Changing a minibinder against a TIR domain from Polarella glacialis

A tryptophan, with its broad indole ring, was the landmark of the site considered here. It lay in a helix of a TIR domain-containing protein from Polarella glacialis, close to a phenylalanine, a proline and several charged side chains. The binder was a helical miniprotein of 71 residues. All structures and outcomes below came from computational prediction, and none was measured in an experiment.

Target sequence: MASAKIREAKLAAREDNPERRLRRSVSLSAGLPPGKKYHYFLSHKKEHSILGRQPESLAMAIHDSQMLAGFAGFFDVDDLKKITPEQLAADVRKSCAMVVVLHDETCVSSWCRFEWKEAELAGIPVLCIVDAHHVSRTKVLEQVKKCSSHLMVHQWVSYIDSYRHDASIQITDWLHEHATQN

Starting binder sequence: SSEEDQRLSQQLADFLLFLYTTDKSPEEKRAIVKRTLKRLEKLPPDNPVVKDNIAIAKQVLEHIDKKIAAQ

In silico complex, binder last:
Amino acid sequence: MASAKIREAKLAAREDNPERRLRRSVSLSAGLPPGKKYHYFLSHKKEHSILGRQPESLAMAIHDSQMLAGFAGFFDVDDLKKITPEQLAADVRKSCAMVVVLHDETCVSSWCRFEWKEAELAGIPVLCIVDAHHVSRTKVLEQVKKCSSHLMVHQWVSYIDSYRHDASIQITDWLHEHATQN
Amino acid sequence: SSEEDQRLSQQLADFLLFLYTTDKSPEEKRAIVKRTLKRLEKLPPDNPVVKDNIAIAKQVLEHIDKKIAAQ
Repeated sequence: MASAKIREAKLAAREDNPERRLRRSVSLSAGLPPGKKYHYFLSHKKEHSILGRQPESLAMAIHDSQMLAGFAGFFDVDDLKKITPEQLAADVRKSCAMVVVLHDETCVSSWCRFEWKEAELAGIPVLCIVDAHHVSRTKVLEQVKKCSSHLMVHQWVSYIDSYRHDASIQITDWLHEHATQN
Repeated sequence: SSEEDQRLSQQLADFLLFLYTTDKSPEEKRAIVKRTLKRLEKLPPDNPVVKDNIAIAKQVLEHIDKKIAAQ
């Protein structure tokens, strides 16, 4: 009992250490590795047949929170038809990592699958975010297993609106670990 | 079946996006895209997935035509 409390207090003190928080902040603001334009490429579908623009809305919320945390992110605006597949692949390769927003229709998008394949070919780390507030995580996993099984080996985070702050911290911590020079 | 038509259209659209990034000449790419678009247009266009993938093929063709015109 007392030993576990001491260990927990030491872990909490390390996590809340002002010097560690400052060093993390400085690292996030230190810029990009050579040859990189973005810390992350945000891959998402714009619309859902039932949920409307919820996939884009969630992607934008994630992008905004991570930009405020000091990361440079690629967020595709409404003009995909003006970007060639070659330019899109280049933007993936110029990203340190990819963050994928998933719903139970994302796998239908050839544009999304192209981006995911380019990330695999580039060997960059990938984080998968499931909108578990609006869709079944199990259904999304079943679809991805069939359409883009290479995503199954990456870390998956469930995004639930009432826990969005915790999700944002998990994404920030993941980006700090995988999307900065080390 | 409808699922088979969807899956084929996805495979063809995926192929076209990848083809665009290869080192083939714009003229060779154009010929391949035109043949593939003909295959896509034989699928039921009232299927929303097929319709979207036809649009992707047309977008790819448009990009290639612009590249040829810029030569």

The binder met the target through its first and third helices. Each trial altered the best design so far, which at the outset was the starting design, and was judged against it.

Trial 1. Two changes were made in the binder: leucine 17 to valine and asparagine 53 to aspartate. Leu17, in the first helix, had rested against the target's Pro85, Ser110, Trp111 and Phe114, while Asn53, in the third, only grazed Ser110. Carrying these changes, the binder was predicted to interact far more weakly than the starting design, and both were discarded. No reliable bound structure emerged. Valine may have been too short for the largely nonpolar patch, but the new charge at position 53 could also have contributed.

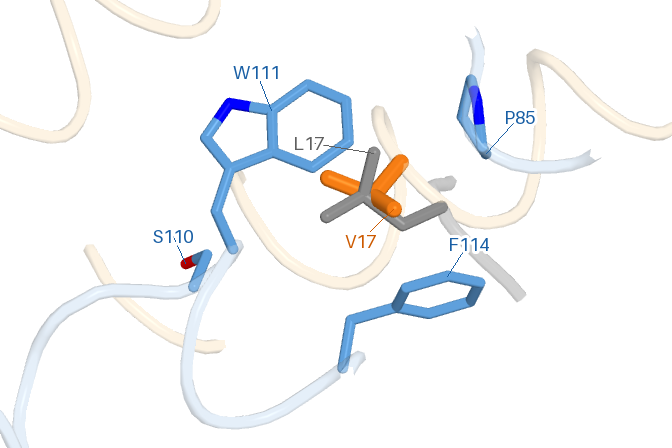
Leucine 17 to valine, with the old side chain in gray, the new one in orange, and the target's Pro85, Ser110, Trp111 and Phe114 in blue. Dashes in these pictures mark polar contacts in a single prediction; the text follows the consensus of the predictions, so the two can differ.

Trial 2. The binder's aspartate 46 was changed to glutamate and histidine 63 to glutamine. Asp46 lay in a loop and made no lasting contact with the target. His63, in the third helix, had hydrogen-bonded to the backbone of the target's Lys81 and leaned on Lys82 and Thr84. This variant was predicted to bind more tightly and became the best design so far. Glu46 also stayed clear of the target, whereas Gln63 hydrogen-bonded to the backbone of Ile83 and kept the contact with Thr84. The flexible amide plausibly suited this target loop better than a ring, although neither change was tried alone.

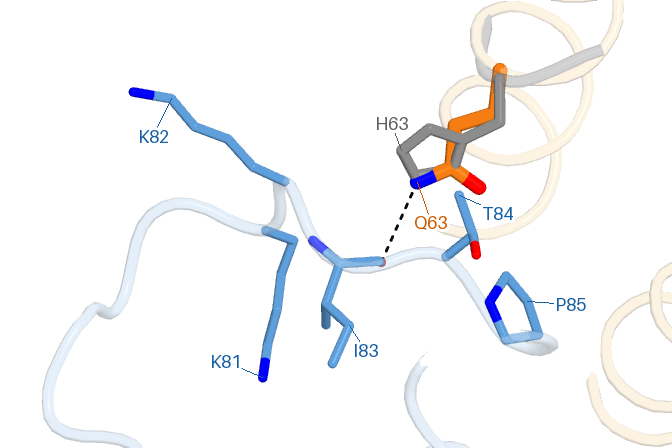
Histidine 63 to glutamine, beside the target's Lys81, Lys82, Ile83 and Thr84.

Trial 3. Threonine 21, in the binder's first helix, was changed to isoleucine. It had touched the target's Pro85 and Phe114. The computed result was an improvement, and the change was kept. Ile21 retained both neighbors and also reached Glu86. Isoleucine branches as threonine does, but is larger and has no hydroxyl, so it probably covered the proline and phenylalanine rings better without burying a polar group.

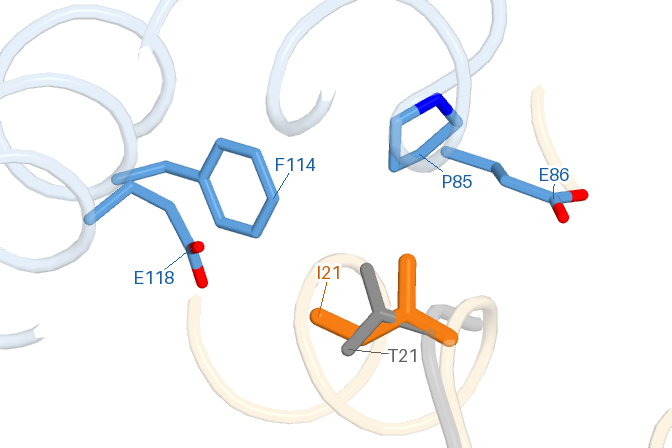
Threonine 21 to isoleucine, with the target's Pro85, Glu86, Phe114 and Glu118.

Trial 4. In the binder's third helix, valine 49 was changed to alanine and isoleucine 56 to histidine. Val49 had lain against the target's Val108, and Ile56 against Trp111. The variant was judged likely to bind much less avidly than the best design so far and was set aside. It could not be placed on the target with confidence. One change shortened a nonpolar side chain and the other put a polar ring by the indole, so either could have undermined this helix's hydrophobic contacts.

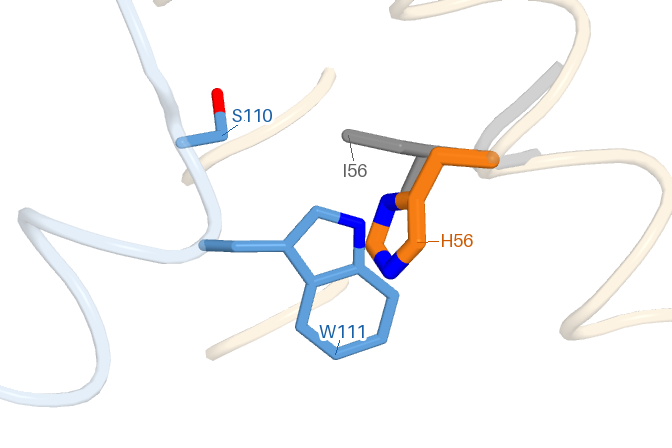
Isoleucine 56 to histidine, overlaid on the earlier design's pose near the target's Ser110 and Trp111.

Trial 5. In the binder's first helix, glutamine 10 was changed to asparagine and phenylalanine 18 to tryptophan. Gln10 had hydrogen-bonded to the backbone of the target's Val108 and touched Arg113, and Phe18 had contacted Phe114 and Lys117. With these changes, the prediction suggested, the binder might well bind less avidly, so neither was kept. Asn10 hydrogen-bonded to Arg113 instead of Val108, Trp18 extended its contacts to Glu118 and Leu121, and the binder's Asn53 gained a hydrogen bond to Ser110. Wider contact evidently did not ensure a better result, perhaps because the shorter amide had lost its backbone partner.

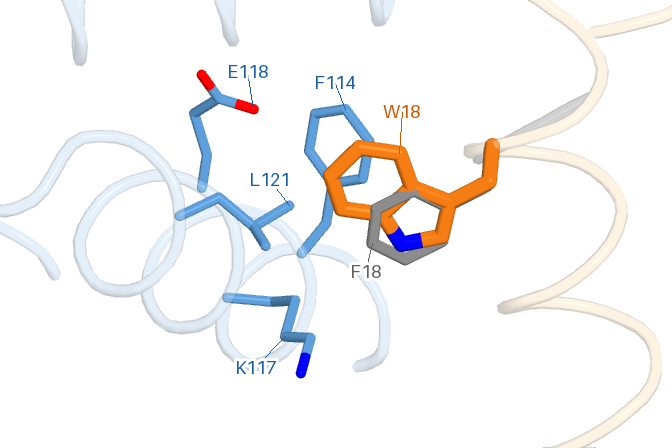
Phenylalanine 18 to tryptophan, next to the target's Phe114, Lys117, Glu118 and Leu121.

Trial 6. The binder's glutamine 10 was changed to glutamate and glutamine 63 to asparagine. These glutamines had hydrogen-bonded to the target backbone at Val108 and Ile83, respectively. In comparison to the best design so far, the variant showed a large loss of predicted affinity and was dropped. Glu10 still touched Arg113 and Asn63 still touched Thr84, but both backbone bonds were gone. Glutamate cannot ordinarily donate a hydrogen bond, and asparagine may have lacked the reach, though the cost could not be divided between them.

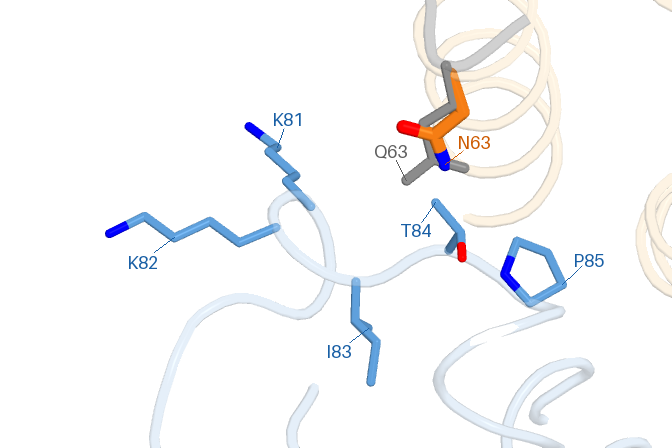
Glutamine 63 to asparagine, alongside the target's Lys81 through Pro85.

Trial 7. In the binder's third helix, glutamine 59 was changed to glutamate and glutamine 63 to phenylalanine. Gln59 had hydrogen-bonded to the backbone of the target's Leu80, Lys81 and Ile83, and contacted Lys81 and Trp111. Gln63 had bonded to Ile83 and touched Thr84. With this pair, the modelled interaction was far weaker than that of the best design so far, which was retained. No dependable binding arrangement was found. Neither new side chain could donate a hydrogen bond, which probably left the exposed target backbone poorly satisfied.

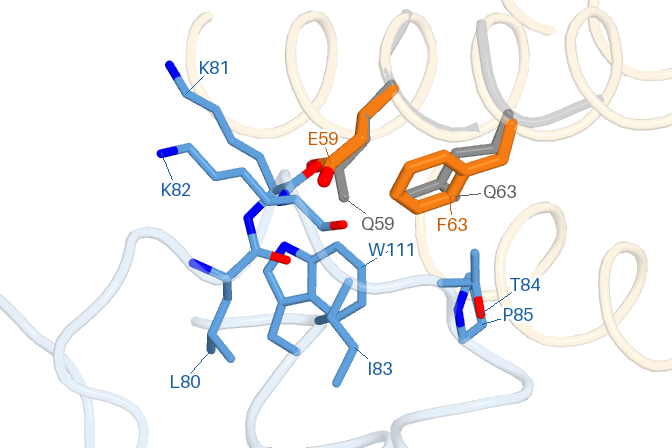
Glutamine 59 to glutamate and glutamine 63 to phenylalanine, overlaid on the earlier design's pose with the target's Leu80 through Pro85 and Trp111.

Trial 8. The binder's leucine 17, then in contact with the target's Ser110, Trp111 and Phe114, was changed to alanine. This variant was predicted to bind much less tightly and was not kept. Its position on the target was uncertain. Because the change came alone, it showed that the prediction depended on the leucine, presumably because a methyl group could not fill the space beside the aromatic rings.

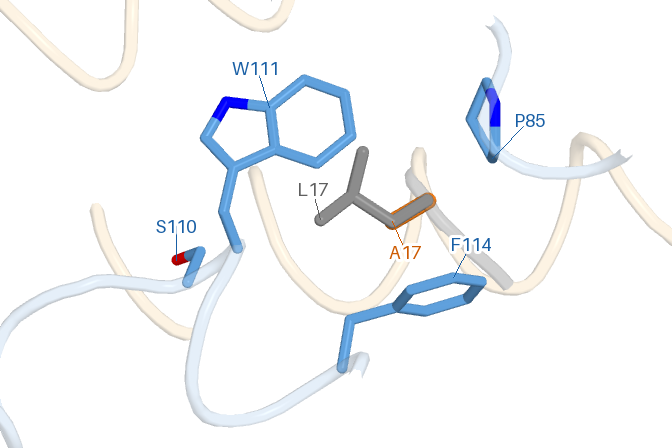
Leucine 17 to alanine, overlaid on the earlier design's pose with the target's Pro85, Ser110, Trp111 and Phe114.

Trial 9. In the binder's first helix, aspartate 14 was changed to histidine and tyrosine 20 to methionine. Asp14 had made a hydrogen bond to the target's Ser110 and a salt bridge with Arg113, and Tyr20 had covered Thr84, Pro85 and Glu86. The computed result was a setback, and both changes were discarded. His14 merely rested against Arg113, and Met20 reached only Pro85. Elsewhere, the binder's Gln10 and Asn53 gained hydrogen bonds to the Cys107 backbone and Ser110, respectively, while Gln10 lost its contact with Arg113 and Gln59 its contact with Trp111. The new bonds apparently did not repay the loss of charge pairing and aromatic coverage.

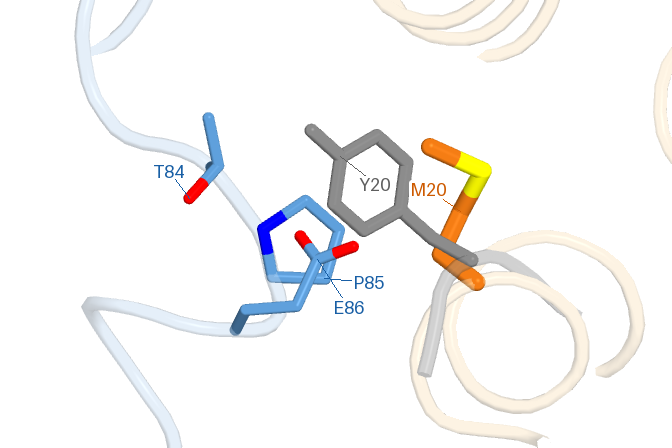
Tyrosine 20 to methionine, facing the target's Thr84, Pro85 and Glu86.

Trial 10. Alanine 13, in the binder's first helix, was changed to asparagine. It had only brushed the target's Ser110. The variant was expected to bind far less avidly than the best design so far and was rejected. No trustworthy complex was obtained, and so slight an original contact did not explain the result. There may have been no room for a larger side chain, or asparagine may have destabilized the helix.

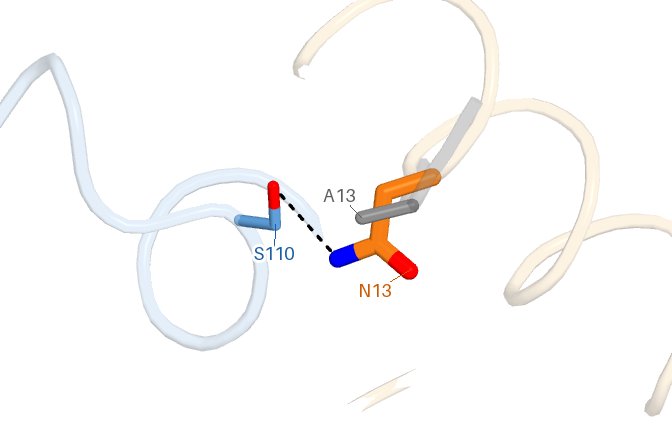
Alanine 13 to asparagine, near the target's Ser110.

Trial 11. The binder's glutamine 10 was changed to tyrosine and isoleucine 56 to leucine. Gln10 had bonded to the backbone of the target's Val108 and touched Arg113, and Ile56 had adjoined Trp111. The prediction suggested that this binder might well bind much less avidly, and it was set aside. Its binding mode remained unresolved. Tyrosine may have been unable to reproduce the amide's hydrogen bond, and leucine's different branching may have fitted the indole less well, but the two effects were not separated.

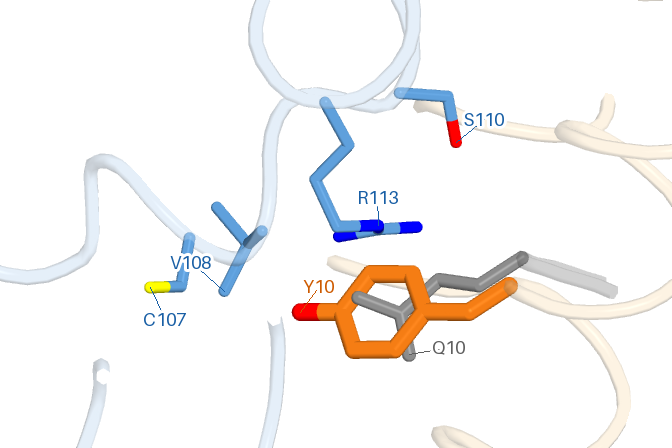
Glutamine 10 to tyrosine, with the target's Cys107, Val108, Ser110 and Arg113.

Trial 12. The binder's leucine 17 was changed to tryptophan and glutamine 63 to valine. Leu17 had nestled against the target's Ser110, Trp111 and Phe114, while Gln63 had bonded to the Ile83 backbone and touched Thr84. Compared with the best design so far, the variant showed a steep fall in predicted affinity and was not pursued. It gave no convincing bound structure. Tryptophan may have overfilled a space suited to leucine, and valine had no polar group to offer the target loop.

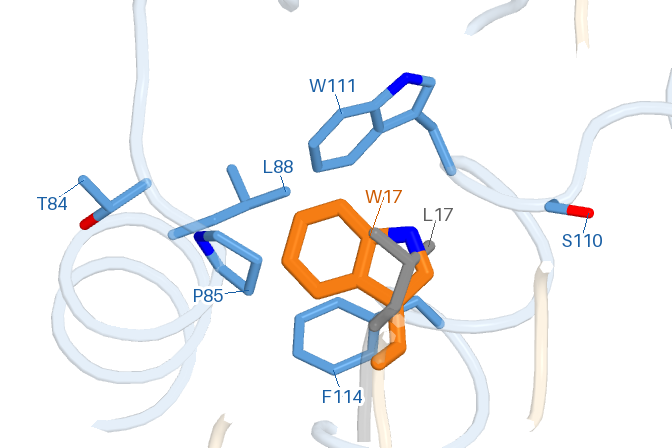
Leucine 17 to tryptophan, overlaid on the earlier design's pose among the target's Pro85, Leu88, Ser110, Trp111 and Phe114.

Trial 13. The binder's leucine 17 was changed to glutamate and isoleucine 56 to arginine. Both had contacted the target's Trp111, and Leu17 had also met Ser110 and Phe114. Carrying these changes, the binder was predicted to form a far weaker interaction, and neither was retained. No reliable placement was found. Burying charged groups means stripping water from them, a cost that this mostly nonpolar surface probably could not repay.

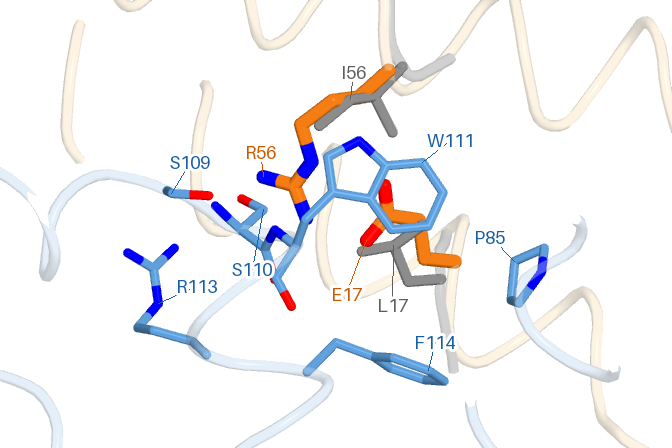
Leucine 17 to glutamate and isoleucine 56 to arginine, overlaid on the earlier design's pose with the target's Pro85, Ser110, Trp111, Arg113 and Phe114.

Trial 14. The binder's aspartate 14, which had hydrogen-bonded to the target's Ser110 and formed a salt bridge with Arg113, was changed to asparagine. This variant was predicted to bind much less tightly than the best design so far and was discarded. Asn14 bonded to the Ser110 backbone, but the salt bridge was gone. The binder's Gln10 traded its nonpolar contact with Arg113 for hydrogen bonds to that residue and the Cys107 backbone, Leu17 shifted from Ser110 toward Pro85, and Gln59 left Trp111. Since asparagine nearly matches aspartate in shape, the missing charge was the likely cause. The contacts did not clearly explain why the histidine variant of trial 9 had suffered less.

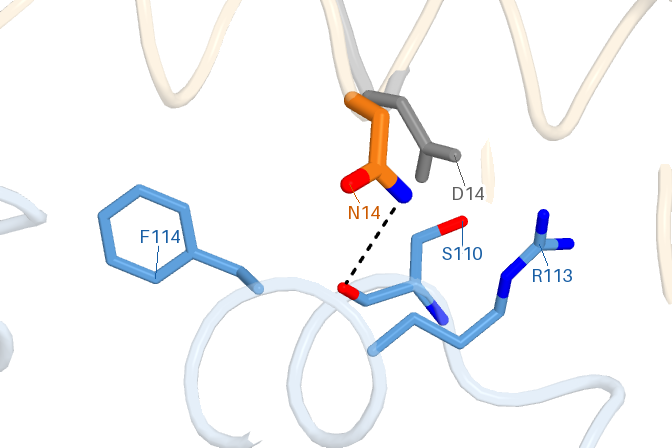
Aspartate 14 to asparagine, opposite the target's Ser110, Arg113 and Phe114.

Trial 15. The binder's leucine 17 was changed to phenylalanine and asparagine 53 to glutamate. Leu17 had sat against the target's Ser110, Trp111 and Phe114, and Asn53 had been just within reach of Ser110. The computed result was a major setback, and the pair was dropped. The complex could not be modelled with confidence. A rigid ring may have fitted poorly in place of leucine, although, as in trial 1, an acid at position 53 complicated the interpretation.

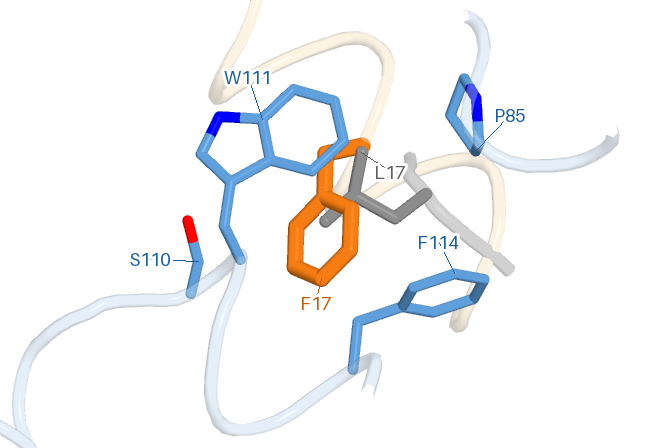
Leucine 17 to phenylalanine, with the target's Pro85, Ser110, Trp111 and Phe114.

Trial 16. The binder's phenylalanine 18 was changed to arginine and glutamate 62 to alanine. Phe18 had touched the target's Phe114 and Lys117, whereas Glu62, in the third helix, had no persistent target contact. The variant was predicted to bind more avidly than the best design so far, and both changes were kept. Arg18 still lay against Phe114 and formed a salt bridge with Glu118, while Ala62 remained out of contact. Arginine probably suited this border between nonpolar and charged surface, offering a hydrocarbon stem and a positive tip, though an indirect benefit from Ala62 could not be excluded.

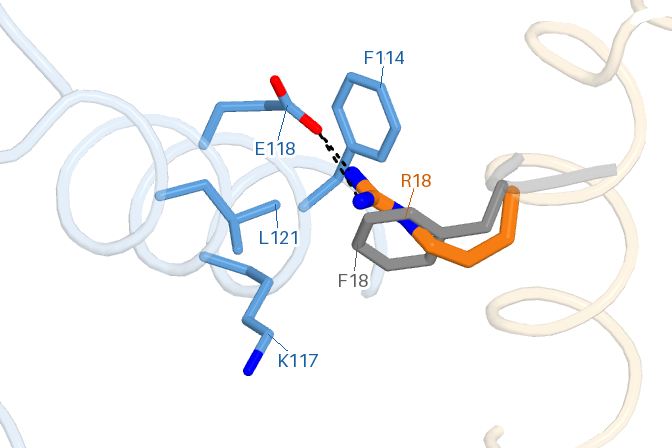
Phenylalanine 18 to arginine, beside the target's Phe114, Lys117, Glu118 and Leu121.

The design from trial 16 was the best overall. It carried phenylalanine 18 to arginine, threonine 21 to isoleucine, aspartate 46 to glutamate, glutamate 62 to alanine and histidine 63 to glutamine. Its interface was modelled with confidence, and it was predicted to bind far better than the starting design.

Final binder sequence: SSEEDQRLSQQLADFLLRLYITDKSPEEKRAIVKRTLKRLEKLPPENPVVKDNIAIAKQVLAQIDKKIAAQ

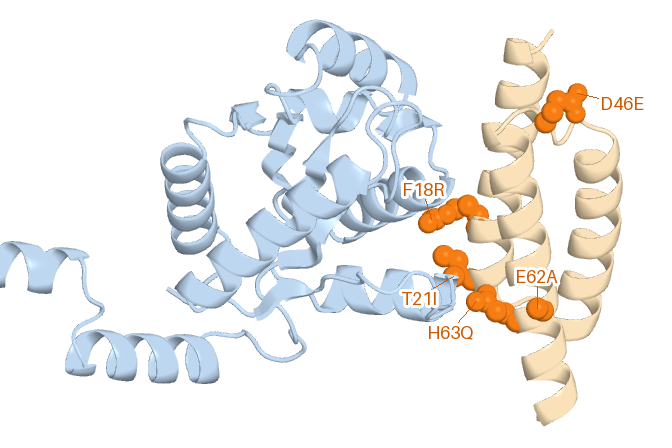
The whole final complex, with the target in pale blue, the binder in pale orange, and side chains that differ from the start as orange spheres.

For this target, the predictions favored a closely fitted nonpolar center. The binder's Leu17 and Ile21 lay against the target's Phe114, Leu17 and Ile56 against Trp111, Ile21 and Tyr20 against Pro85, and Val49 against Val108. Around that center they favored complementary charges, with the binder's Asp14 facing Arg113 and Arg18 facing Glu118. The binder's Lys67 also paired with Glu86, but was never varied. Glutamines at binder positions 10 and 63 offered the reach and hydrogen-bonding groups for the target backbone at Val108 and Ile83, and Gln59 remained beside Trp111.

The predictions most directly disfavored shrinking the binder's Leu17, neutralizing Asp14 and replacing Ala13 with a larger polar residue. Paired changes also argued, less conclusively, against aromatic rings or charge at position 17, substitutes for Ile56, acids at position 53, and replacements for the glutamines that met the target backbone. Throughout, side chains that matched their patch in size and charge were favored over those that merely touched more of it.